Q: The target is a protein from Halobacteria containing an HNH endonuclease signature motif: MSAEFRRAVFERFEHRCPLSGIEHADLLTVSHILSRADHQQLAEDIENVVLLDWTHHVAFDAGLWTFDESGRIWLNPEFETASESLQRSLTGRHGEKVEELSLVADEHIEQHNAALDWWPPR

The starting nanobody, numbered sequentially, is: QVQLQESGGGLVQAGGSLRLSCAAAGRTDDLYTMGWFRQAPGKEREFVGTMLWKTSYAYYADSVKGRFIISRDNAKNTVYLQMNSLKPEDTAVYYCAATTKPRSLRKGYDYWGQGTQVTVSS

Predicted starting complex, target first:
Amino acid sequence: MSAEFRRAVFERFEHRCPLSGIEHADLLTVSHILSRADHQQLAEDIENVVLLDWTHHVAFDAGLWTFDESGRIWLNPEFETASESLQRSLTGRHGEKVEELSLVADEHIEQHNAALDWWPPR
Amino acid sequence: QVQLQESGGGLVQAGGSLRLSCAAAGRTDDLYTMGWFRQAPGKEREFVGTMLWKTSYAYYADSVKGRFIISRDNAKNTVYLQMNSLKPEDTAVYYCAATTKPRSLRKGYDYWGQGTQVTVSS
Repeated sequence: MSAEFRRAVFERFEHRCPLSGIEHADLLTVSHILSRADHQQLAEDIENVVLLDWTHHVAFDAGLWTFDESGRIWLNPEFETASESLQRSLTGRHGEKVEELSLVADEHIEQHNAALDWWPPR
Repeated sequence: QVQLQESGGGLVQAGGSLRLSCAAAGRTDDLYTMGWFRQAPGKEREFVGTMLWKTSYAYYADSVKGRFIISRDNAKNTVYLQMNSLKPEDTAVYYCAATTKPRSLRKGYDYWGQGTQVTVSS
């Protein structure tokens, strides 16, 4: 990943995770919506990424949550947590719009969601 | 609140180059993106490329990557489109577009120029 691309992603997401608000660069990663392994042509497409802290990144990669074209949060119905902090930042926000998530191109998140076995949600 | 004026269009032979300019006036402190669209006769307007204004990061449509270069004048609110290796398929009216709001890079532009004709002869 080029330093120029990483800098542009960080600035686009105001240097923080839009779910947790974590702003320390070592705790953040550029999360690909359509994976680099399967979509090499999108590896540096700025509309195929979101800036996330590592916890929300791993949860997204595991299919525990996603979002739609309007930036609404959707939870895997089998995902449960007793963690108050995860409830506050993620599971308690089911159906909530997070505006920064709408910066991802519609076609990328639509294609990602179509591959989830629990999508569309009931 | 933002006025855009394109210049530099014209007739050019295939394989040639042409440079378009777009000057922004008005309330330019809030610019988020400033970029280029084109519309060929009988076709829908299509995204060409844009610049994230805060970082000067350029983002391009696949059809023009490697041939077109977006740059800016740091002393002026002016964006340029350098078009190289031009093809007859690049013939279109080219529009400058801008927005002051964080949005998708390919759509949702609020301010538009009047357009400049580019004709690429075989």

A: All structures and binding changes here come from computation, not measurement.

Q: Following S104R in the binder's CDR3, how does binding compare with the starting design?

A: It is predicted to be far better. Serine hydrogen bonds to target E47. Arginine reaches further, forming a salt bridge with target D106, hydrogen bonding to the backbone of target E69, S102 and V104, and lying against target residues 102 to 104. Binder R103 also gains a backbone hydrogen bond to target R12. A long, positive side chain seems to suit this patch of carbonyls and acid. This variant becomes the incumbent.

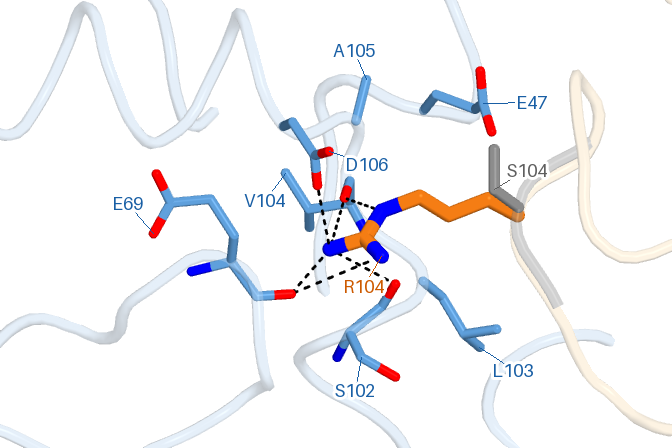
S104R near target E69, S102, V104 and D106, with the old side chain gray, the new one orange and target residues blue. Each close-up shows one of several predicted models, with close polar atoms joined by dashes; a bond that most other predictions lack is treated as absent in the text.

Q: Would a variant with T55S and Y57A in CDR2 bind better or worse than the incumbent?

A: Far worse, by prediction. Binder Y57 covers target E4, F5, A8 and I46 and hydrogen bonds to the E44 backbone, whereas alanine holds no steady contact. Serine at 55 keeps target A8 but loses E11, and binder K54 loses its salt bridge to E11. Uncovering a largely hydrophobic patch is the likely cost, though the substitutions are not separated.

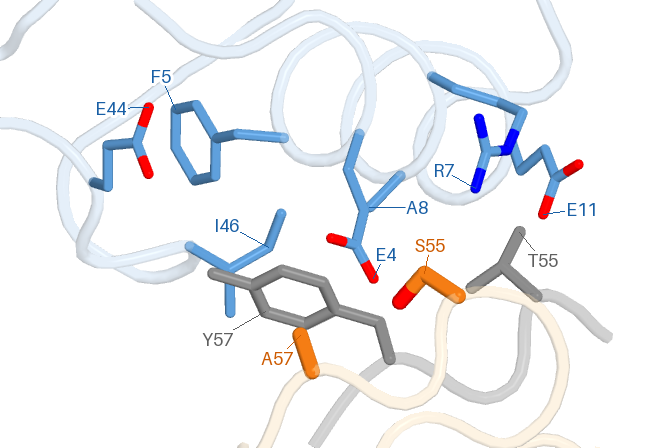
Y57A and T55S beside target F5, A8, E11 and I46.

Q: What is the verdict on K54L and Y57W in CDR2 with L105V in CDR3: help, hindrance or neither?

A: A large predicted hindrance. The complex cannot be modelled with confidence, so the new contacts are unknown. Leucine cannot repeat the lysine's salt bridge to target E11, tryptophan is bulkier than tyrosine, and valine is shorter than the leucine lying against target R12 and E47. Any of these could matter.

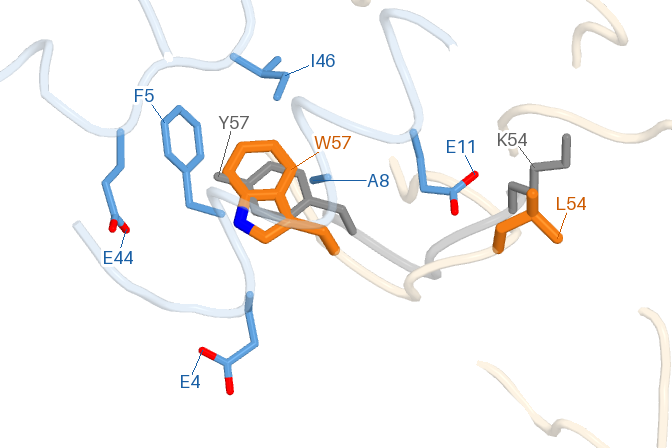
Y57W and K54L near target F5, A8, E11 and I46.

Q: How does L105I alone compare with the incumbent?

A: Computed binding is far weaker. Isoleucine keeps the backbone hydrogen bond to target E47 and trades packing against R12 for I46, while binder Y57 and Y59 both lose contact with I46. A new salt bridge from binder R106 to target D45 does not compensate. Branching nearer the backbone may unsettle the neighboring rings.

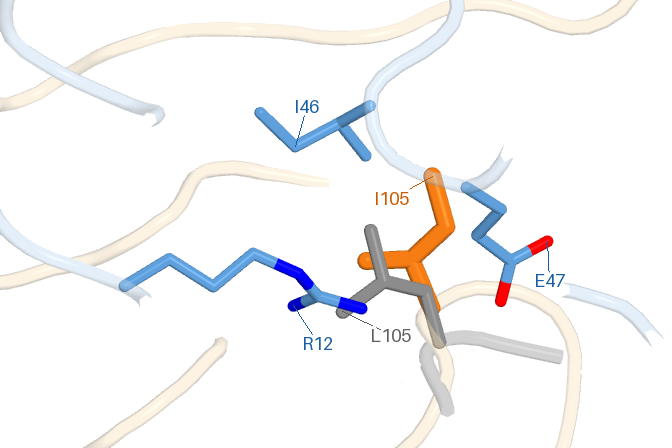
L105I among target R12, I46 and E47.

Q: If I order Y59W, in CDR2, should I expect better or worse binding?

A: Expect much worse. Tryptophan still rests on target D45, I46 and E47 but lacks tyrosine's hydrogen bonds to the two acids. Binder T55 also loses target A8, and binder Y57 its bond to the target E44 backbone, suggesting that the larger ring displaces the loop.

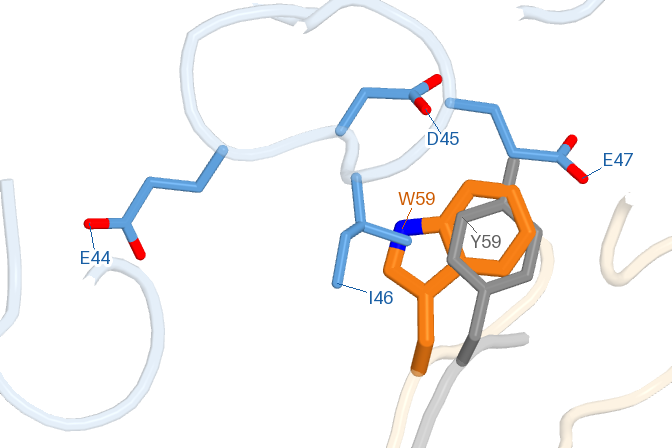
Y59W beside target D45, I46 and E47.

Q: Is R103Y in CDR3 a help, a hindrance or neither?

A: A major hindrance in the predictions, with no reliable placement of the binder. Binder R103 bonds to target R12 through the backbone, which tyrosine could also do, so the contacts do not explain this. Loop shape or positive charge may be involved.

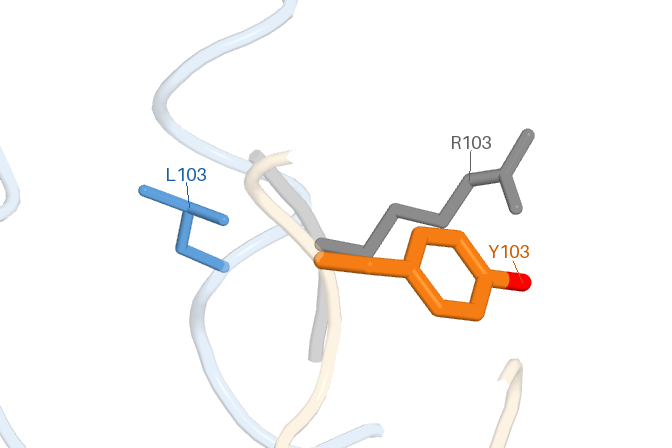
R103Y near target L103.

Q: Following Y32Q in CDR1, with R103L and L105Q in CDR3, how does the binder fare?

A: It is predicted to bind far worse, and its position is uncertain. All the replaced residues touch target R12 in the incumbent, and glutamine puts a polar group where binder L105 provides hydrophobic packing. Blame cannot be divided, though positions 103 and 105 have each proved sensitive alone.

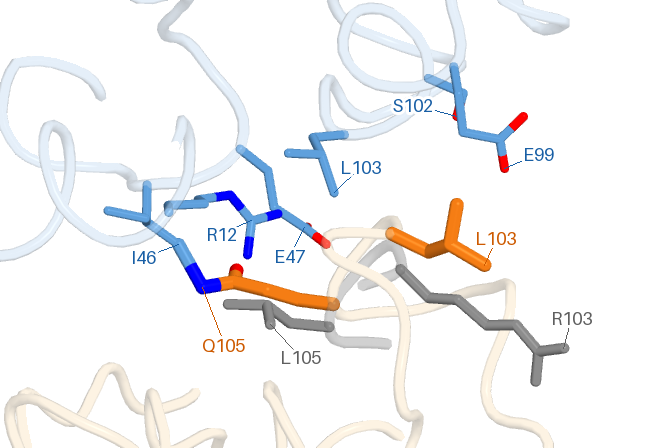
L105Q and R103L near target R12, I46, E47 and L103.

Q: Would Y32L, Y59F and R104K together bind better or worse?

A: Neither; predicted binding is about the same, and the incumbent stays. Lysine keeps arginine's salt bridge to target D106 and its hydrogen bonds to the target backbone, though with less packing. Phenylalanine preserves the packing on target D45, I46 and E47, and leucine gives up the hydrogen bond to target R12. Both tyrosine hydroxyls look dispensable here, which points to bulk as the trouble with Y59W.

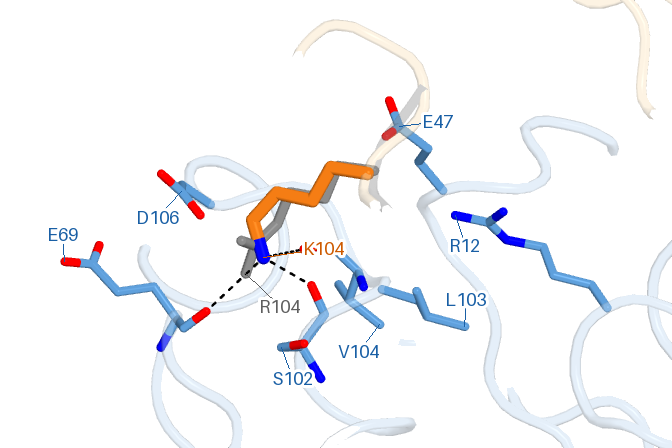
R104K beside target E69, S102, V104 and D106.

Q: Your verdict on D30S in CDR1, K54G in CDR2 and R104S?

A: A large hindrance, as modelled. Serine at 104 returns to bonding with target E47, abandoning D106 and the nearby backbone. Glycine loses the salt bridge to target E11, while position 30 has no steady contact either way. Undoing the earlier arginine gain probably explains much of the drop.

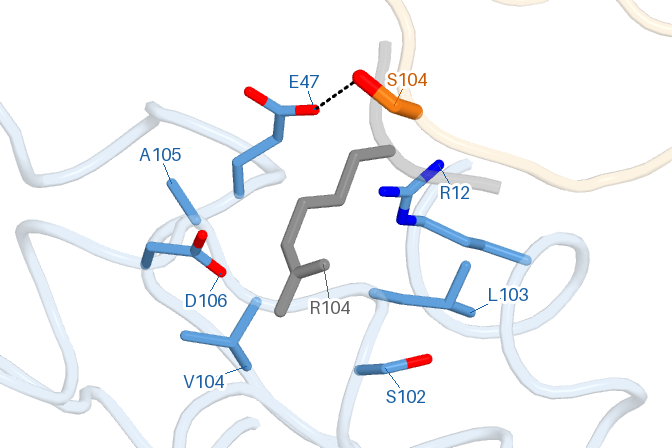
R104S near target E47, V104 and D106.

Q: How does a variant with S56G in CDR2, plus P102A and R104N in CDR3, compare?

A: Its predicted binding is far poorer, with no trustworthy arrangement of the complex. Binder S56 and P102 only graze target E4 and L103, respectively. Asparagine lacks the reach and charge to replace arginine at target D106, and losing proline may also loosen CDR3.

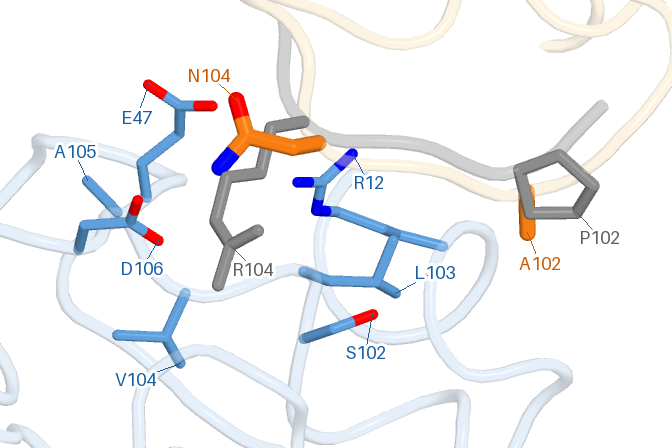
R104N and P102A near target R12, L103 and D106.

Q: Should I expect better or worse from L31I and M34V in CDR1 with A58T in CDR2?

A: Better, the predictions say, and this becomes the incumbent. None of these positions contacts the target steadily, before or after. Elsewhere, binder Y32 and P102 gain packing on target R12, and binder Y57 gains a hydrogen bond to the target I46 backbone while leaving E4. Binder Y59 loses its bond and packing with target D45. The substitutions may adjust how the loops sit, but none can be credited individually.

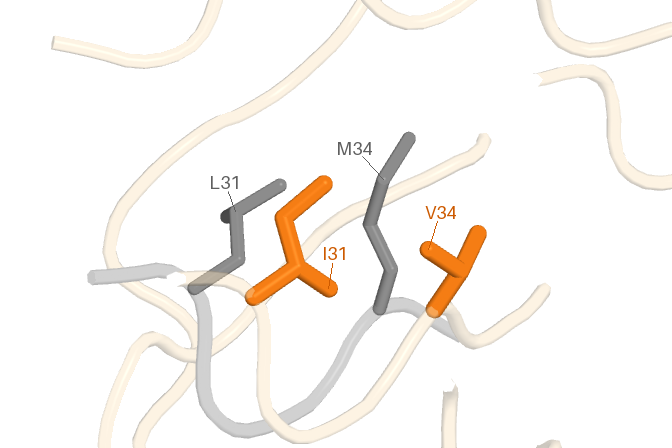
L31I and M34V, with no target residue close enough to show.

Q: Does G108D in CDR3 help, hinder or do neither?

A: It hinders predicted binding greatly. Neither residue holds a target contact, yet binder Y32 loses its hydrogen bond to target R12, and binder R104 its packing on target E47. The loop may need glycine's flexibility, or an extra negative charge may be unwelcome near this acidic surface.

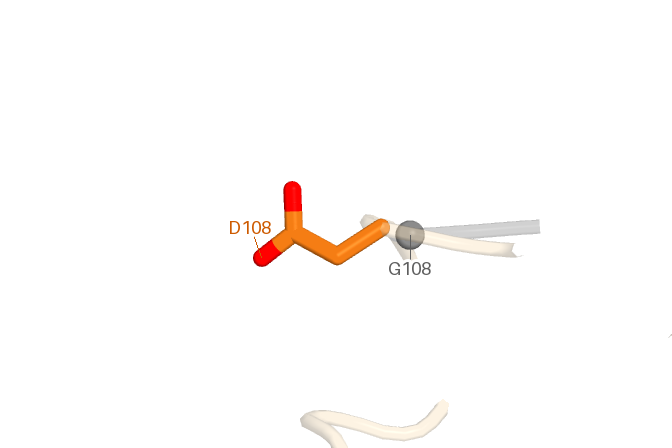
G108D, with no target residue near enough to draw.

Q: Following D29S and D30S in CDR1, together with S56G, where does binding stand?

A: It is computed to be comparable, so the incumbent remains. Neither the aspartates nor their replacements contact the target steadily. Glycine gives up the hydrogen bond and packing that binder S56 now makes with target E4, so that contact appears expendable.

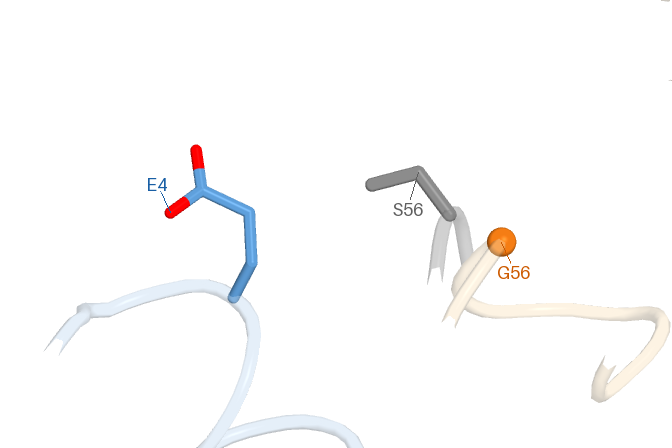
S56G beside target E4.

Q: Would L52D, Y57A and Y59G, all in CDR2, improve binding or reduce it?

A: Predicted binding falls sharply, and no dependable complex emerges. Binder Y57 covers target F5, A8 and I46 and bonds to the E44 and I46 backbone, none of which alanine's methyl group is likely to replace. Binder L52 and Y59 touch only lightly, but aspartate brings charge near hydrophobic target A8 and I46, and glycine removes another ring. The causes remain entangled.

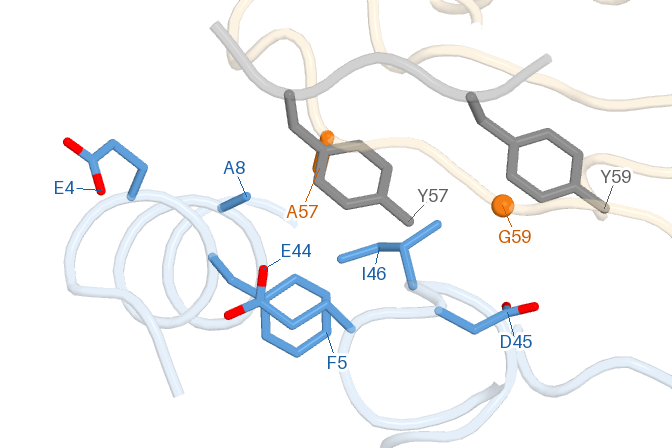
Y57A and Y59G near target F5, A8, D45 and I46.

Q: What is the verdict on T33A in CDR1 with T99Q in CDR3?

A: A predicted help, and this variant takes over as incumbent. Neither position has a steady target contact in either form, so the contacts offer no explanation. An effect on how the loops are supported is possible.

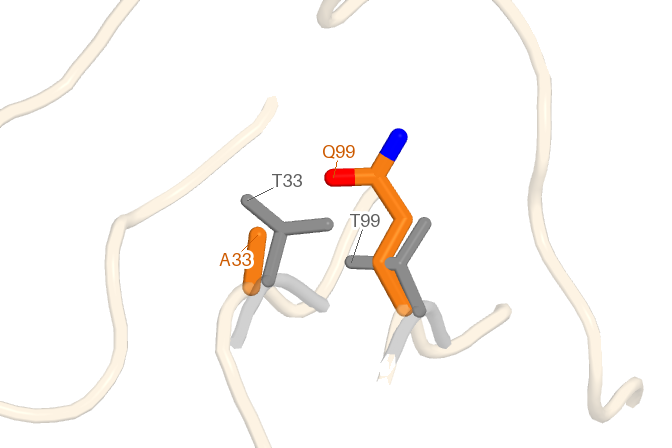
T33A and T99Q, with no target residue close enough to show.

Q: How does the binder compare after Y59H, P102L and R104L?

A: It is expected to bind far worse, and its placement is unreliable. In the incumbent, binder R104 forms salt bridges with target E47 and D106, which leucine cannot make. Binder P102 sits against target R12 and L103, and replacing it may also reshape the loop. Binder Y59 only brushes target D45 and E47.

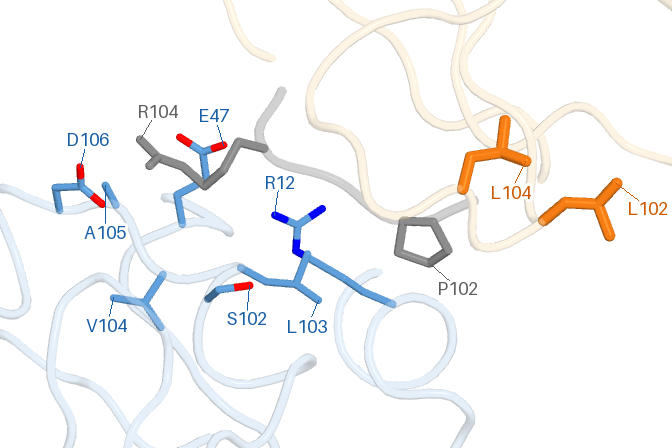
R104L and P102L, laid onto the incumbent's pose, near target R12, E47, L103 and D106.

Q: Would Y32F, Y59K and R104L make a better or worse binder?

A: Worse by prediction, though less severely. Leucine keeps packing on target E47, L103 and V104 but loses both salt bridges. Phenylalanine stays on target R12 without the hydrogen bond or the E11 contact, and binder P102 leaves R12. Lysine at 59 turns light contacts into salt bridges with target D45 and E47, perhaps offsetting part of the loss. The incumbent stays.

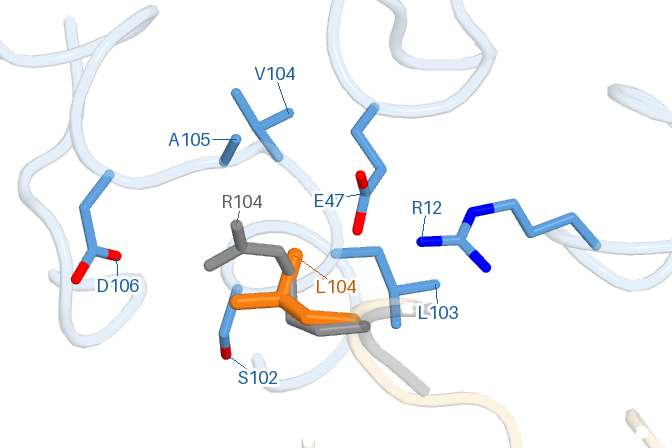
R104L near target E47, L103, V104 and D106.

Q: Which design is best overall?

A: The one carrying L31I, T33A, M34V, A58T, T99Q and S104R. It has a confidently modelled interface and is predicted to bind far better than the start: QVQLQESGGGLVQAGGSLRLSCAAAGRTDDIYAVGWFRQAPGKEREFVGTMLWKTSYTYYADSVKGRFIISRDNAKNTVYLQMNSLKPEDTAVYYCAAQTKPRRLRKGYDYWGQGTQVTVSS

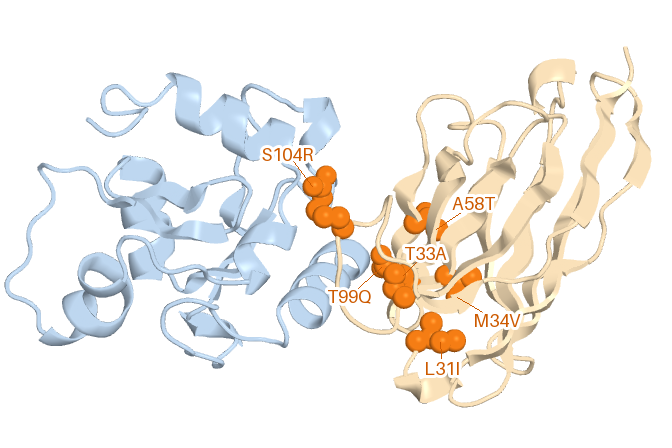
The final complex, with the target pale blue, the binder pale orange and side chains that differ from the start as orange spheres.

Q: What does this target want from a binder?

A: The predictions favor a long, positive side chain at binder 104, reaching target D106 and lying along target L103 and V104. Arginine gives the clearest gain, and lysine appears able to stand in. They favor leucine at binder 105 against target I46 and E47, and tyrosine at binder 57 over target F5, A8 and I46, although 57 is never varied alone.

Around target R12, the favored design keeps binder Y32, P102 and R103, while binder K54 and T55 rest on the target helix spanning R7 to E11. Binder 59 accommodates tyrosine or, in one combination, phenylalanine. Substitutions away from the contact surface can also help, for reasons that remain unclear.

The predictions argue against short or uncharged residues at binder 104, isoleucine at 105, tyrosine at 103, tryptophan at 59, aspartate in place of G108, and combinations that strip the rings from CDR2.